# Interface substitutions in a minibinder against a BrnT family toxin

The target is a bacterial toxin of the BrnT family.

Target sequence: MTQLGWDEAKNLRNALKHSVNFLAMKDFDWHSVLESTDDRNNYGETRYTAIGYLKDRLHVCIYTERKGLRRIISLRKANARERRLYEEKTQKTRGKQKNRIDE

Starting minibinder sequence: NEFARGLKEVILELFGFINPNLKKLYKEAFMPAENLKKSVREALKAIKEVVKEDPEKREVVLEALKELEKKELSPKERKAYEKIKREVERAAQ

The predicted pose of the binder on its target:
Amino acid sequence: MTQLGWDEAKNLRNALKHSVNFLAMKDFDWHSVLESTDDRNNYGETRYTAIGYLKDRLHVCIYTERKGLRRIISLRKANARERRLYEEKTQKTRGKQKNRIDE
Amino acid sequence: NEFARGLKEVILELFGFINPNLKKLYKEAFMPAENLKKSVREALKAIKEVVKEDPEKREVVLEALKELEKKELSPKERKAYEKIKREVERAAQ
Repeated sequence: MTQLGWDEAKNLRNALKHSVNFLAMKDFDWHSVLESTDDRNNYGETRYTAIGYLKDRLHVCIYTERKGLRRIISLRKANARERRLYEEKTQKTRGKQKNRIDE
Repeated sequence: NEFARGLKEVILELFGFINPNLKKLYKEAFMPAENLKKSVREALKAIKEVVKEDPEKREVVLEALKELEKKELSPKERKAYEKIKREVERAAQ
């Protein structure tokens, strides 16, 4: 499995702000994750936004990846819009076919 | 050093008033003494950044400081507390 890492100062900040410890990511469901990438020009490296389950609750994780190590940058519970997006992209496409760009 | 140890102890207690899981995280992430200055520096940076950026969490931190002020602190801890209070209050402005 890909190893997880993080800056402990960022973890403390995340826990203070969102009440979520990056260590929870060891239970993250990478198998059914919905991922996208961020614009590299703003950061000098690729950042990934991952919407996926921590146990029974959908979360949003931002991380970077280097040499098989995922470095966690932030982690929080998904809001209602993000949950809807996840459900639409992973489970239901028929009701949206006029609005879909492609199959 | 002696002052950095006081800062760590005050930060641990502050985190305990905010959230017991936060205290546990800080304690576990920064194992014994070898990285004392680093652990204090990283914790203070995190606190100040959150206080600057998040009004709700700012109030939580300030309330925790009030609770911590009520505790009997050793002279070393009192000095550390005053430094932390000053930095947090400055960041809150």

All structures and binding outcomes here come from computed predictions of the interface, not from measurement.

## 1. L25I

Leu25, in binder helix 2, rests against the target's Leu12 and Asn21. Predicted binding improves after L25I, and this variant becomes the working design.

Ile25 keeps both contacts and adds the target's Asn11. Nearby, binder Asn19 meets target Ser19 and hydrogen-bonds to the backbone of target Ala15, while binder Asn21 bonds to the Ser19 backbone. Binder Ile18 eases off target Leu16, and binder Glu42 leaves target Ala9 and the like-charged Asp7. The β-branched side chain may help by subtly reseating the binder.

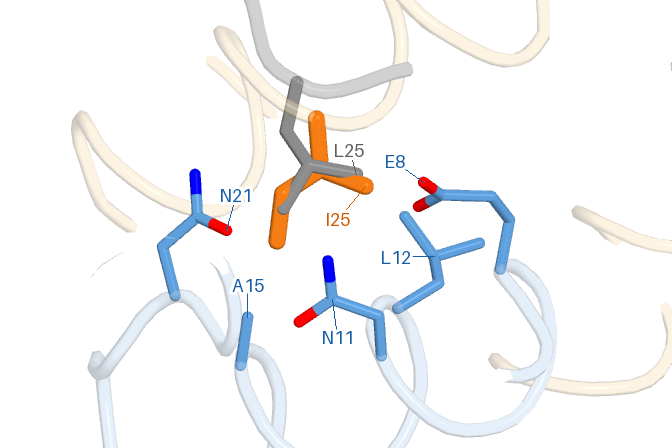
L25I beside target Asn11, Leu12 and Asn21, with the old side chain gray, the new one orange and target residues blue. Here and below, any dashes link polar atoms that lie close in one sampled model; only those that persist from model to model count as bonds in the text.

## 2. I18E/I25D

Binder Ile18 grazes target Leu16, and Ile25 contacts the target's Asn11, Leu12 and Asn21. With I18E/I25D, the modelled complex seems far more loosely bound. No reliable binding geometry emerges. Burying carboxylates against leucines is probably costly, though either substitution could be responsible.

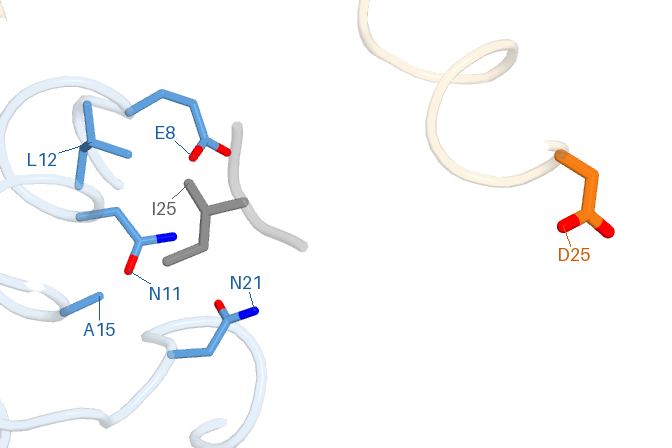
I25D, superimposed on the earlier design's pose, near target Asn11, Leu12 and Asn21.

## 3. F30W/A46V

Phe30 in binder helix 2 lies against target Glu8 and Leu12, while Ala46 in helix 3 scarcely reaches target Leu12 and Leu16. With F30W/A46V in place, predicted binding rises, and both substitutions are carried forward.

Trp30 adds target Ala9 to the earlier contacts, and Val46 meets the target's Ala9, Leu12 and Arg13. Binder Ile18 regains target Leu16, and Asn19 forms a hydrogen bond to target Ser19. The larger nonpolar side chains plausibly fill space around Ala9 and Leu12, but their contributions cannot be separated.

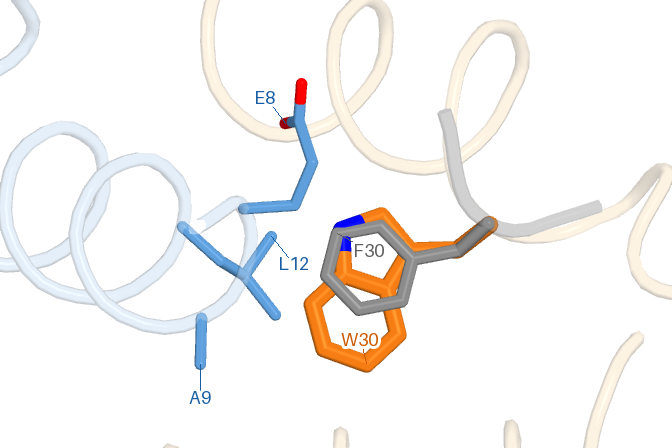
F30W with target Glu8, Ala9 and Leu12.

## 4. Y26Q/D54A

The binder's Tyr26 and loop residue Asp54 make only marginal contact with target Leu12 and Lys17, respectively. Built from the working design, the Y26Q/D54A variant is predicted to be much the weaker binder.

It cannot be placed confidently on the target, which such light contacts do not explain. Tyr26 might support the binder's own fold, and Asp54 might attract the target lysine from a distance.

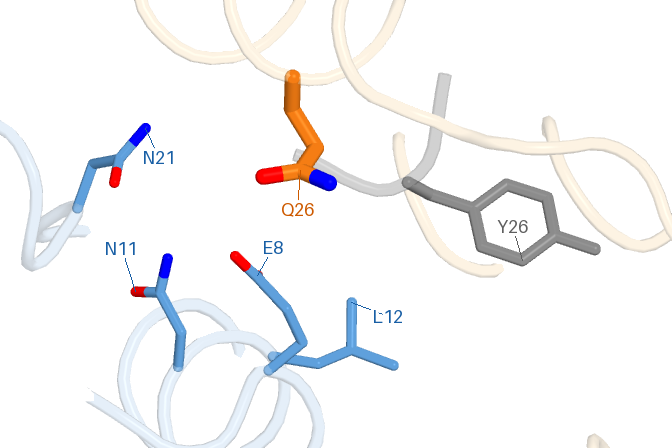
Y26Q, overlaid on the earlier design's pose, near target Glu8, Asn11 and Leu12.

## 5. A43S/E53R

In binder helix 3, Ala43 brushes target Leu12 and Glu53 forms a salt bridge with target Arg13. Carrying A43S/E53R, the binder is expected to engage the target far less readily.

Its bound position is uncertain. Replacing a salt bridge with two neighboring positive charges is a likely cause, although a hydroxyl near Leu12 may also matter.

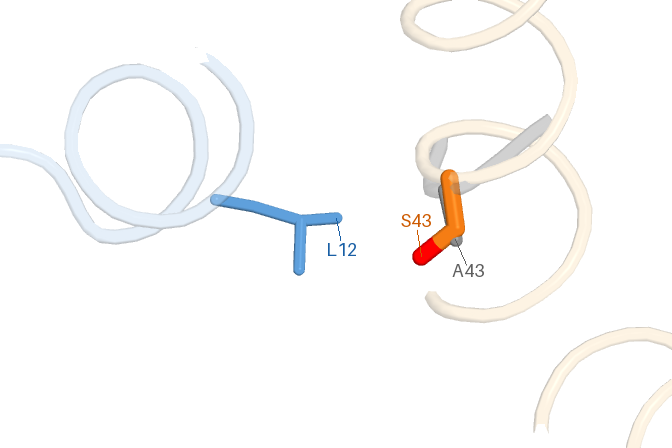
A43S, laid onto the earlier design's pose, beside target Leu12.

## 6. I25L/A29V

Binder Ile25 touches target Asn11, Leu12 and Asn21, and Ala29, one turn further along, hardly reaches target Glu8. As a result of I25L/A29V, predicted affinity is gained. The working design now has its original Leu25 together with Val29, Trp30 and Val46.

Leu25 keeps Asn11 and Leu12 but releases target Asn21, while Val29 settles against Glu8. That added packing may explain the gain, particularly as isoleucine was previously favored at position 25, but A29V is not tested alone.

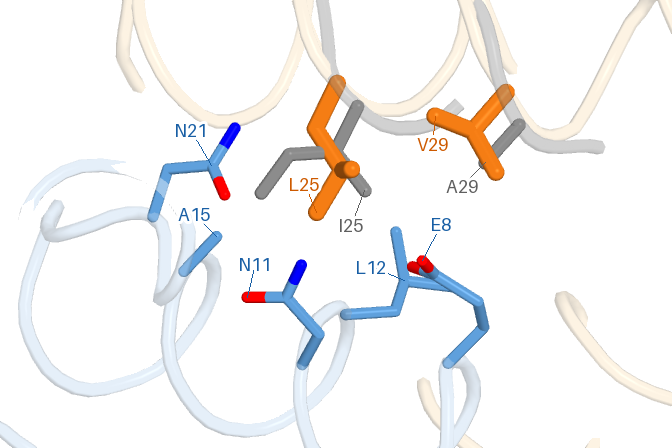
I25L/A29V with target Glu8, Asn11, Leu12 and Asn21.

## 7. V29I/K57S

Binder Val29 contacts target Glu8. Lys57, in helix 4, lies along target Lys17 and hydrogen-bonds to its backbone. Computed binding deteriorates sharply after V29I/K57S.

Ile29, although larger, only skims Glu8. Ser57 bonds to the backbone of target Leu16 instead, and a salt bridge between binder Asp54 and target Lys17 disappears. Serine may be too short to hold Lys17, with poorer packing at position 29 possibly adding to the loss.

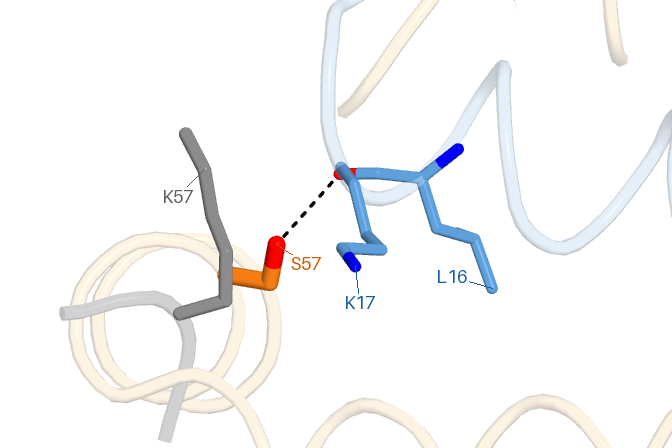
K57S with target Leu16 and Lys17.

## 8. L22W/E49D

Leu22 in binder helix 2 nestles among target Leu12, Ala15 and Leu16, whereas Glu49 in helix 3 lightly touches target Arg13. With L22W/E49D, the predicted complex seems much more loosely bound.

The model settles on no dependable arrangement. An indole ring probably crowds a space suited to leucine, and the shorter aspartate may also reach Arg13 less well.

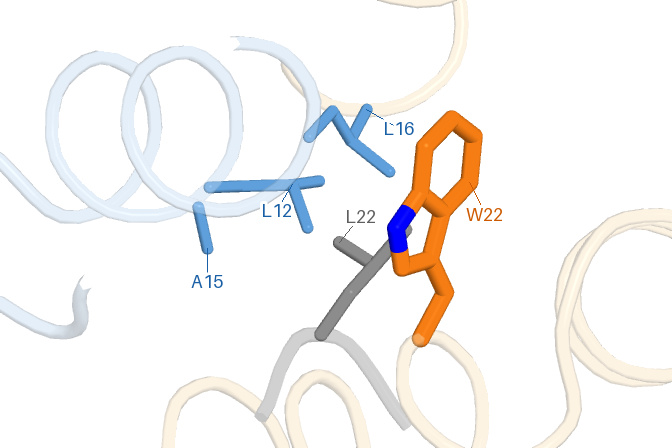
L22W with target Leu12, Ala15 and Leu16.

## 9. V29H/V46W

Binder Val29 rests on target Glu8, and Val46 on target Ala9, Leu12 and Arg13. With V29H/V46W in place, modelled binding falls steeply.

No new contacts can be assigned with confidence. Both substitutions put rings where compact side chains sit close to the target helix, so steric crowding is a reasonable inference.

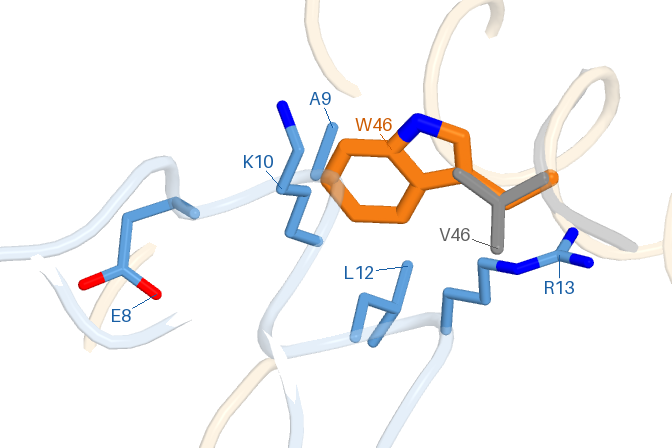
V46W, superimposed on the earlier design's pose, near target Ala9, Leu12 and Arg13.

## 10. F15Q/L25V

Phe15 in binder helix 1 contacts target Leu12, and binder Leu25 touches both Leu12 and the adjacent Asn11. Derived from the working design, F15Q/L25V is by far the weaker binder in prediction.

Its docking is unresolved. Glutamine is polar and valine is shorter than leucine, so together they probably erode the nonpolar enclosure of Leu12.

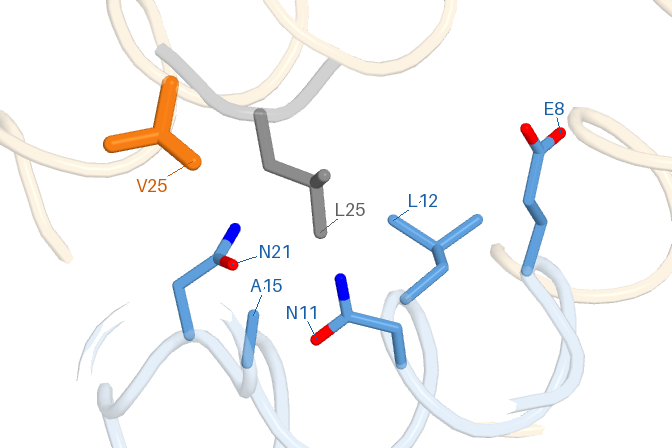
L25V with target Asn11, Leu12 and Asn21.

## 11. L25I/K57S

Binder Leu25 lies against target Asn11 and Leu12, while Lys57 holds target Lys17 by packing and a backbone hydrogen bond. Bearing L25I/K57S, the binder is predicted to bind much less readily.

Ile25 now packs only against target Asn21, and Ser57 merely grazes target Leu16 and Lys17. The binder's Asn19 and Asn21 lose their hydrogen bonds to target Ala15 and Ser19, although Tyr26 gains target Leu12 and Glu49 pairs with target Arg13. K57S, shared with variant 7, is the likelier cause, but L25I need not behave here as it does in the starting design.

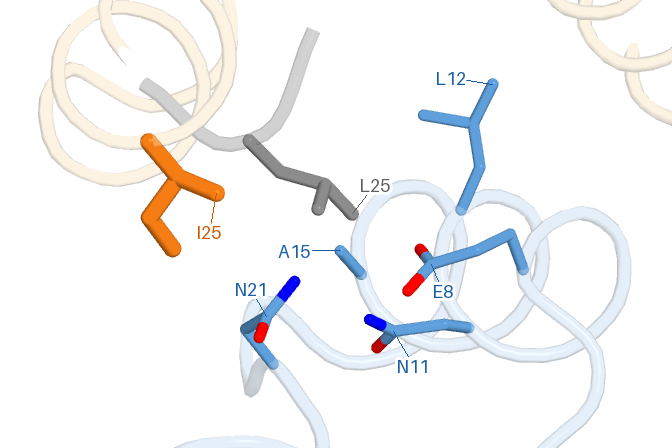
L25I among target Asn11, Leu12, Ala15 and Asn21.

## 12. V46Y

Binder Val46 fits against target Ala9, Leu12 and Arg13. As a result of V46Y, a great deal of predicted affinity is lost.

No trustworthy complex is obtained, and here a single substitution is responsible. Alanine and valine are accommodated at this position, whereas variants with tyrosine or tryptophan are not, which suggests a size limit.

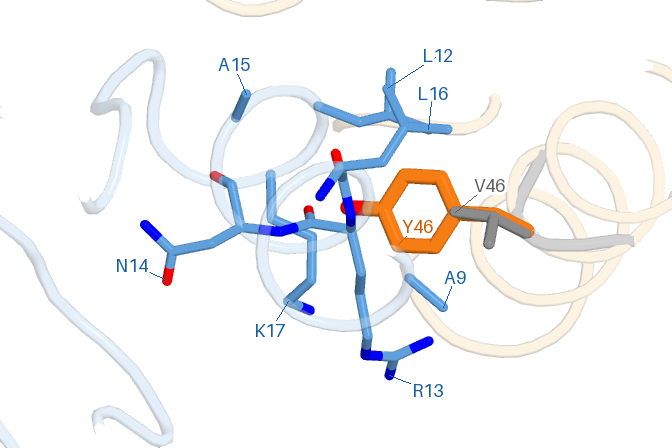
V46Y, overlaid on the earlier design's pose, near target Ala9, Leu12, Arg13 and Leu16.

## 13. K57E

Binder Lys57 runs alongside target Lys17, despite their like charges, and bonds to its backbone. Predicted binding deteriorates greatly after K57E.

Glu57 contacts target Leu16 and Lys17 without that hydrogen bond, and binder Asn19 loses target Ala15 and Ser19. New contacts from binder Tyr26 to target Glu8 and Leu12, and a salt bridge from Glu49 to target Arg13, do not compensate. The position seems to need a long hydrogen-bond donor: glutamate cannot donate to a backbone carbonyl, and serine lacks the reach.

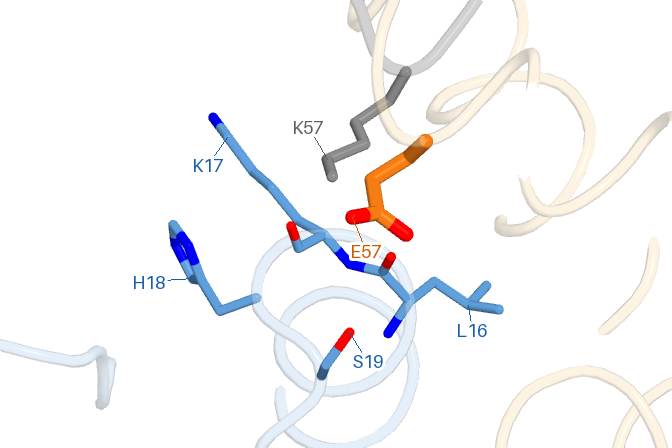
K57E with target Leu16, Lys17, His18 and Ser19.

## 14. N19T/L22W

The binder's loop residue Asn19 hydrogen-bonds to target Ser19 and the Ala15 backbone, and binder Leu22 contacts target Leu12, Ala15 and Leu16. With N19T/L22W, the computed complex seems far less tightly bound.

The binder has no well-defined placement. The recurrence of L22W from variant 8 points to crowding, though threonine may also fail to reproduce the amide's hydrogen bonds.

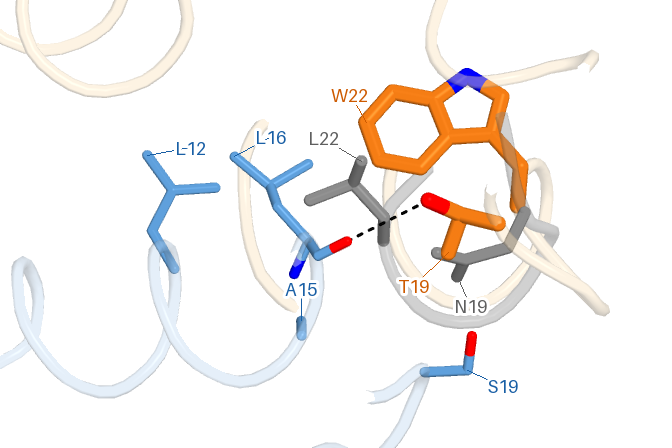
N19T/L22W with target Leu12, Ala15, Leu16 and Ser19.

## 15. W30R/V46Y

Binder Trp30 covers target Glu8, Ala9 and Leu12, and Val46 meets target Ala9, Leu12 and Arg13. With W30R/V46Y in place, predicted binding falls heavily.

The interface cannot be modelled reliably. Because V46Y alone causes a large loss, probably through its bulk, this variant says little about arginine at position 30.

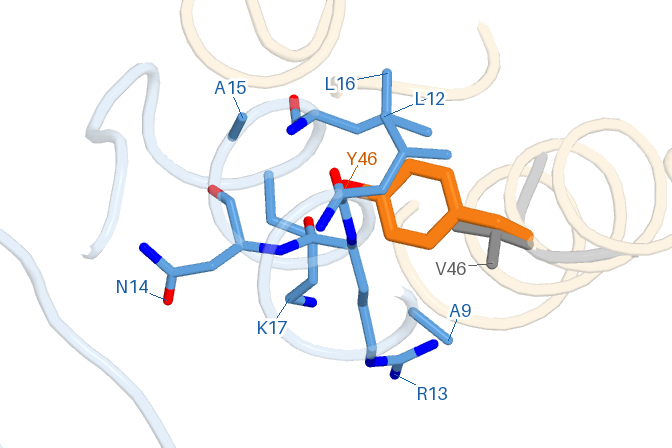
V46Y, laid onto the earlier design's pose, beside target Ala9, Leu12 and Arg13.

## 16. I18M/W30Y

Ile18 in binder helix 1 leans on target Leu16, and Trp30 spans target Glu8, Ala9 and Leu12. Compared with the working design, the I18M/W30Y variant is expected to be a much weaker binder.

Met18 retains Leu16. Tyr30 hydrogen-bonds to the backbone of Glu8 and Ala9 but packs only against Leu12, and binder Asn19 loses target Ala15 and Ser19. The new bonds apparently do not replace the broad indole surface and the loop contacts, though either substitution could have shifted the loop.

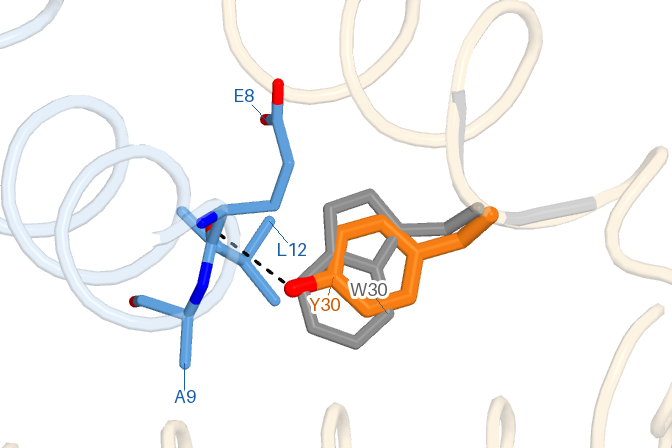
W30Y with target Glu8, Ala9 and Leu12.

## 17. N19D/V61I

Binder Asn19 bonds to target Ser19 and the Ala15 backbone, while Val61 in helix 4 just reaches target Leu16. Carrying N19D/V61I, the binder is predicted to bind less readily, though the loss is more moderate than the preceding ones.

Asp19 keeps a bond to Ser19 but not to Ala15, presumably because it lacks the amide donor. Ile61 packs against Leu16, yet the binder's Asn21, Leu22 and Val50 lose contacts with target Ser19, Leu12 and Arg13, respectively.

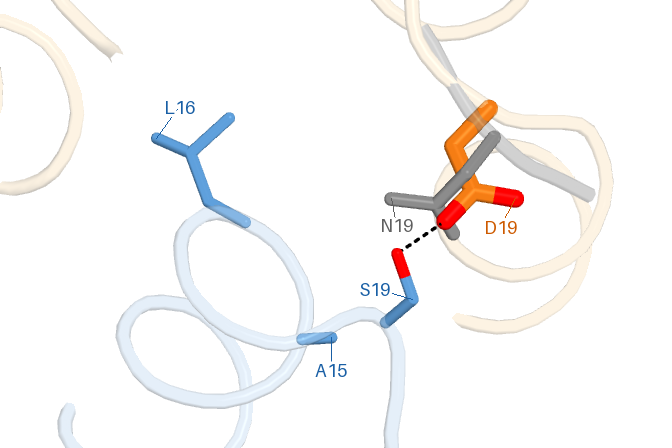
N19D with target Ala15, Leu16 and Ser19.

## 18. I18K/L22F

Binder Ile18 and Leu22 both contact target Leu16, and Leu22 also meets target Leu12 and Ala15. As a result of I18K/L22F, much of the computed affinity is lost.

No convincing binding mode remains. A charge beside Leu16, a rigid ring in the space leucine fills, or both could disrupt this nonpolar patch.

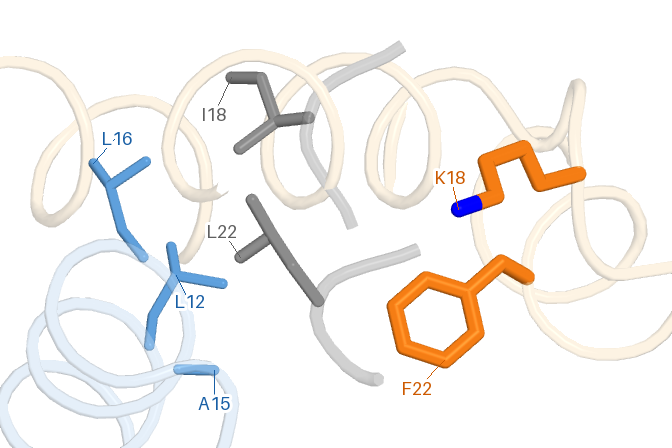
I18K/L22F, superimposed on the earlier design's pose, near target Leu12, Ala15 and Leu16.

## 19. F15M/E49K

Binder Phe15 sits against target Leu12, and Glu49 is in glancing contact with target Arg13. Modelled binding deteriorates severely after F15M/E49K.

The resulting geometry is too uncertain to interpret. Flexible methionine may support Leu12 less well than the aromatic ring, and lysine may repel Arg13, but neither effect is isolated.

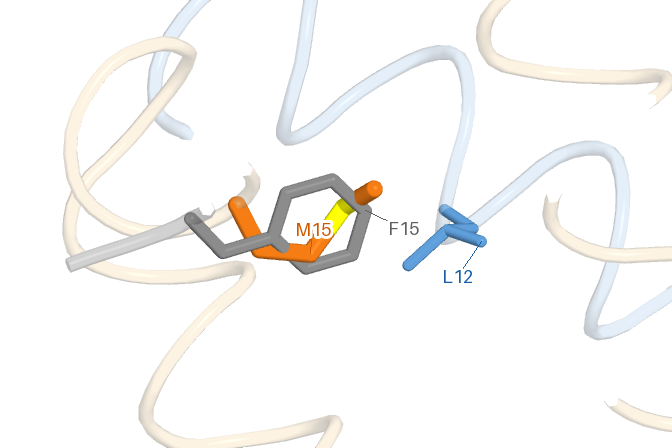
F15M beside target Leu12.

## The best design and what the target favors

Variant 6 is the best design overall. It differs from the start by A29V/F30W/A46V and is predicted to bind far better.

Final sequence: NEFARGLKEVILELFGFINPNLKKLYKEVWMPAENLKKSVREALKVIKEVVKEDPEKREVVLEALKELEKKELSPKERKAYEKIKREVERAAQ

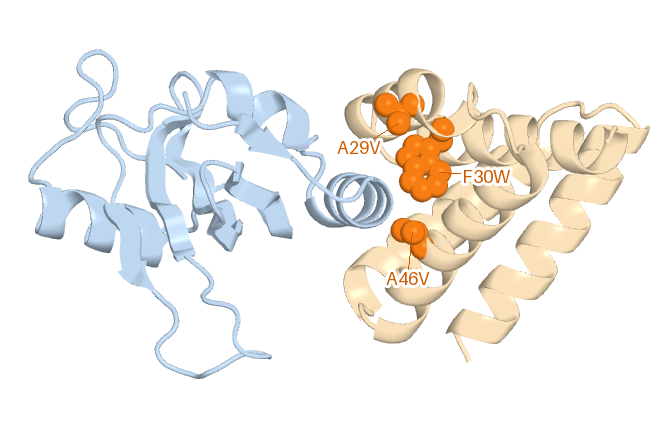
The final complex, with the target pale blue, the binder pale orange and the A29V/F30W/A46V side chains as orange spheres.

The predictions favor a closely fitted nonpolar surface around the target helix running from Glu8 to Lys17. The binder's Phe15, Leu22, Leu25, Trp30 and Val46 enclose target Leu12, while its Ile18, Leu22 and Val50 cover target Leu16. The preferred combination has aromatic residues at binder positions 15 and 30, compact valines at 29 and 46, and medium aliphatic side chains at 18, 22 and 25. Both leucine and isoleucine at 25 appear in improved variants.

Polar contacts border this patch. Binder Asn19 hydrogen-bonds to target Ala15 and Ser19, and binder Asn21 to the Ser19 backbone. The binder's Glu53 and Asp54 form salt bridges with target Arg13 and Lys17, respectively, and its Lys57 supplies a long donor to the Lys17 backbone.

The predictions most directly disfavor tyrosine at binder position 46 and glutamate at 57, each tested alone. Paired substitutions argue more tentatively against aromatic rings at 22, charged or polar residues at 15, 18 and 25, positive charges at 49 and 53, serine at 57, and loss of the amide at 19. Overall, the models favor filling gaps beside the target helix modestly while preserving the surrounding hydrogen bonds and salt bridges.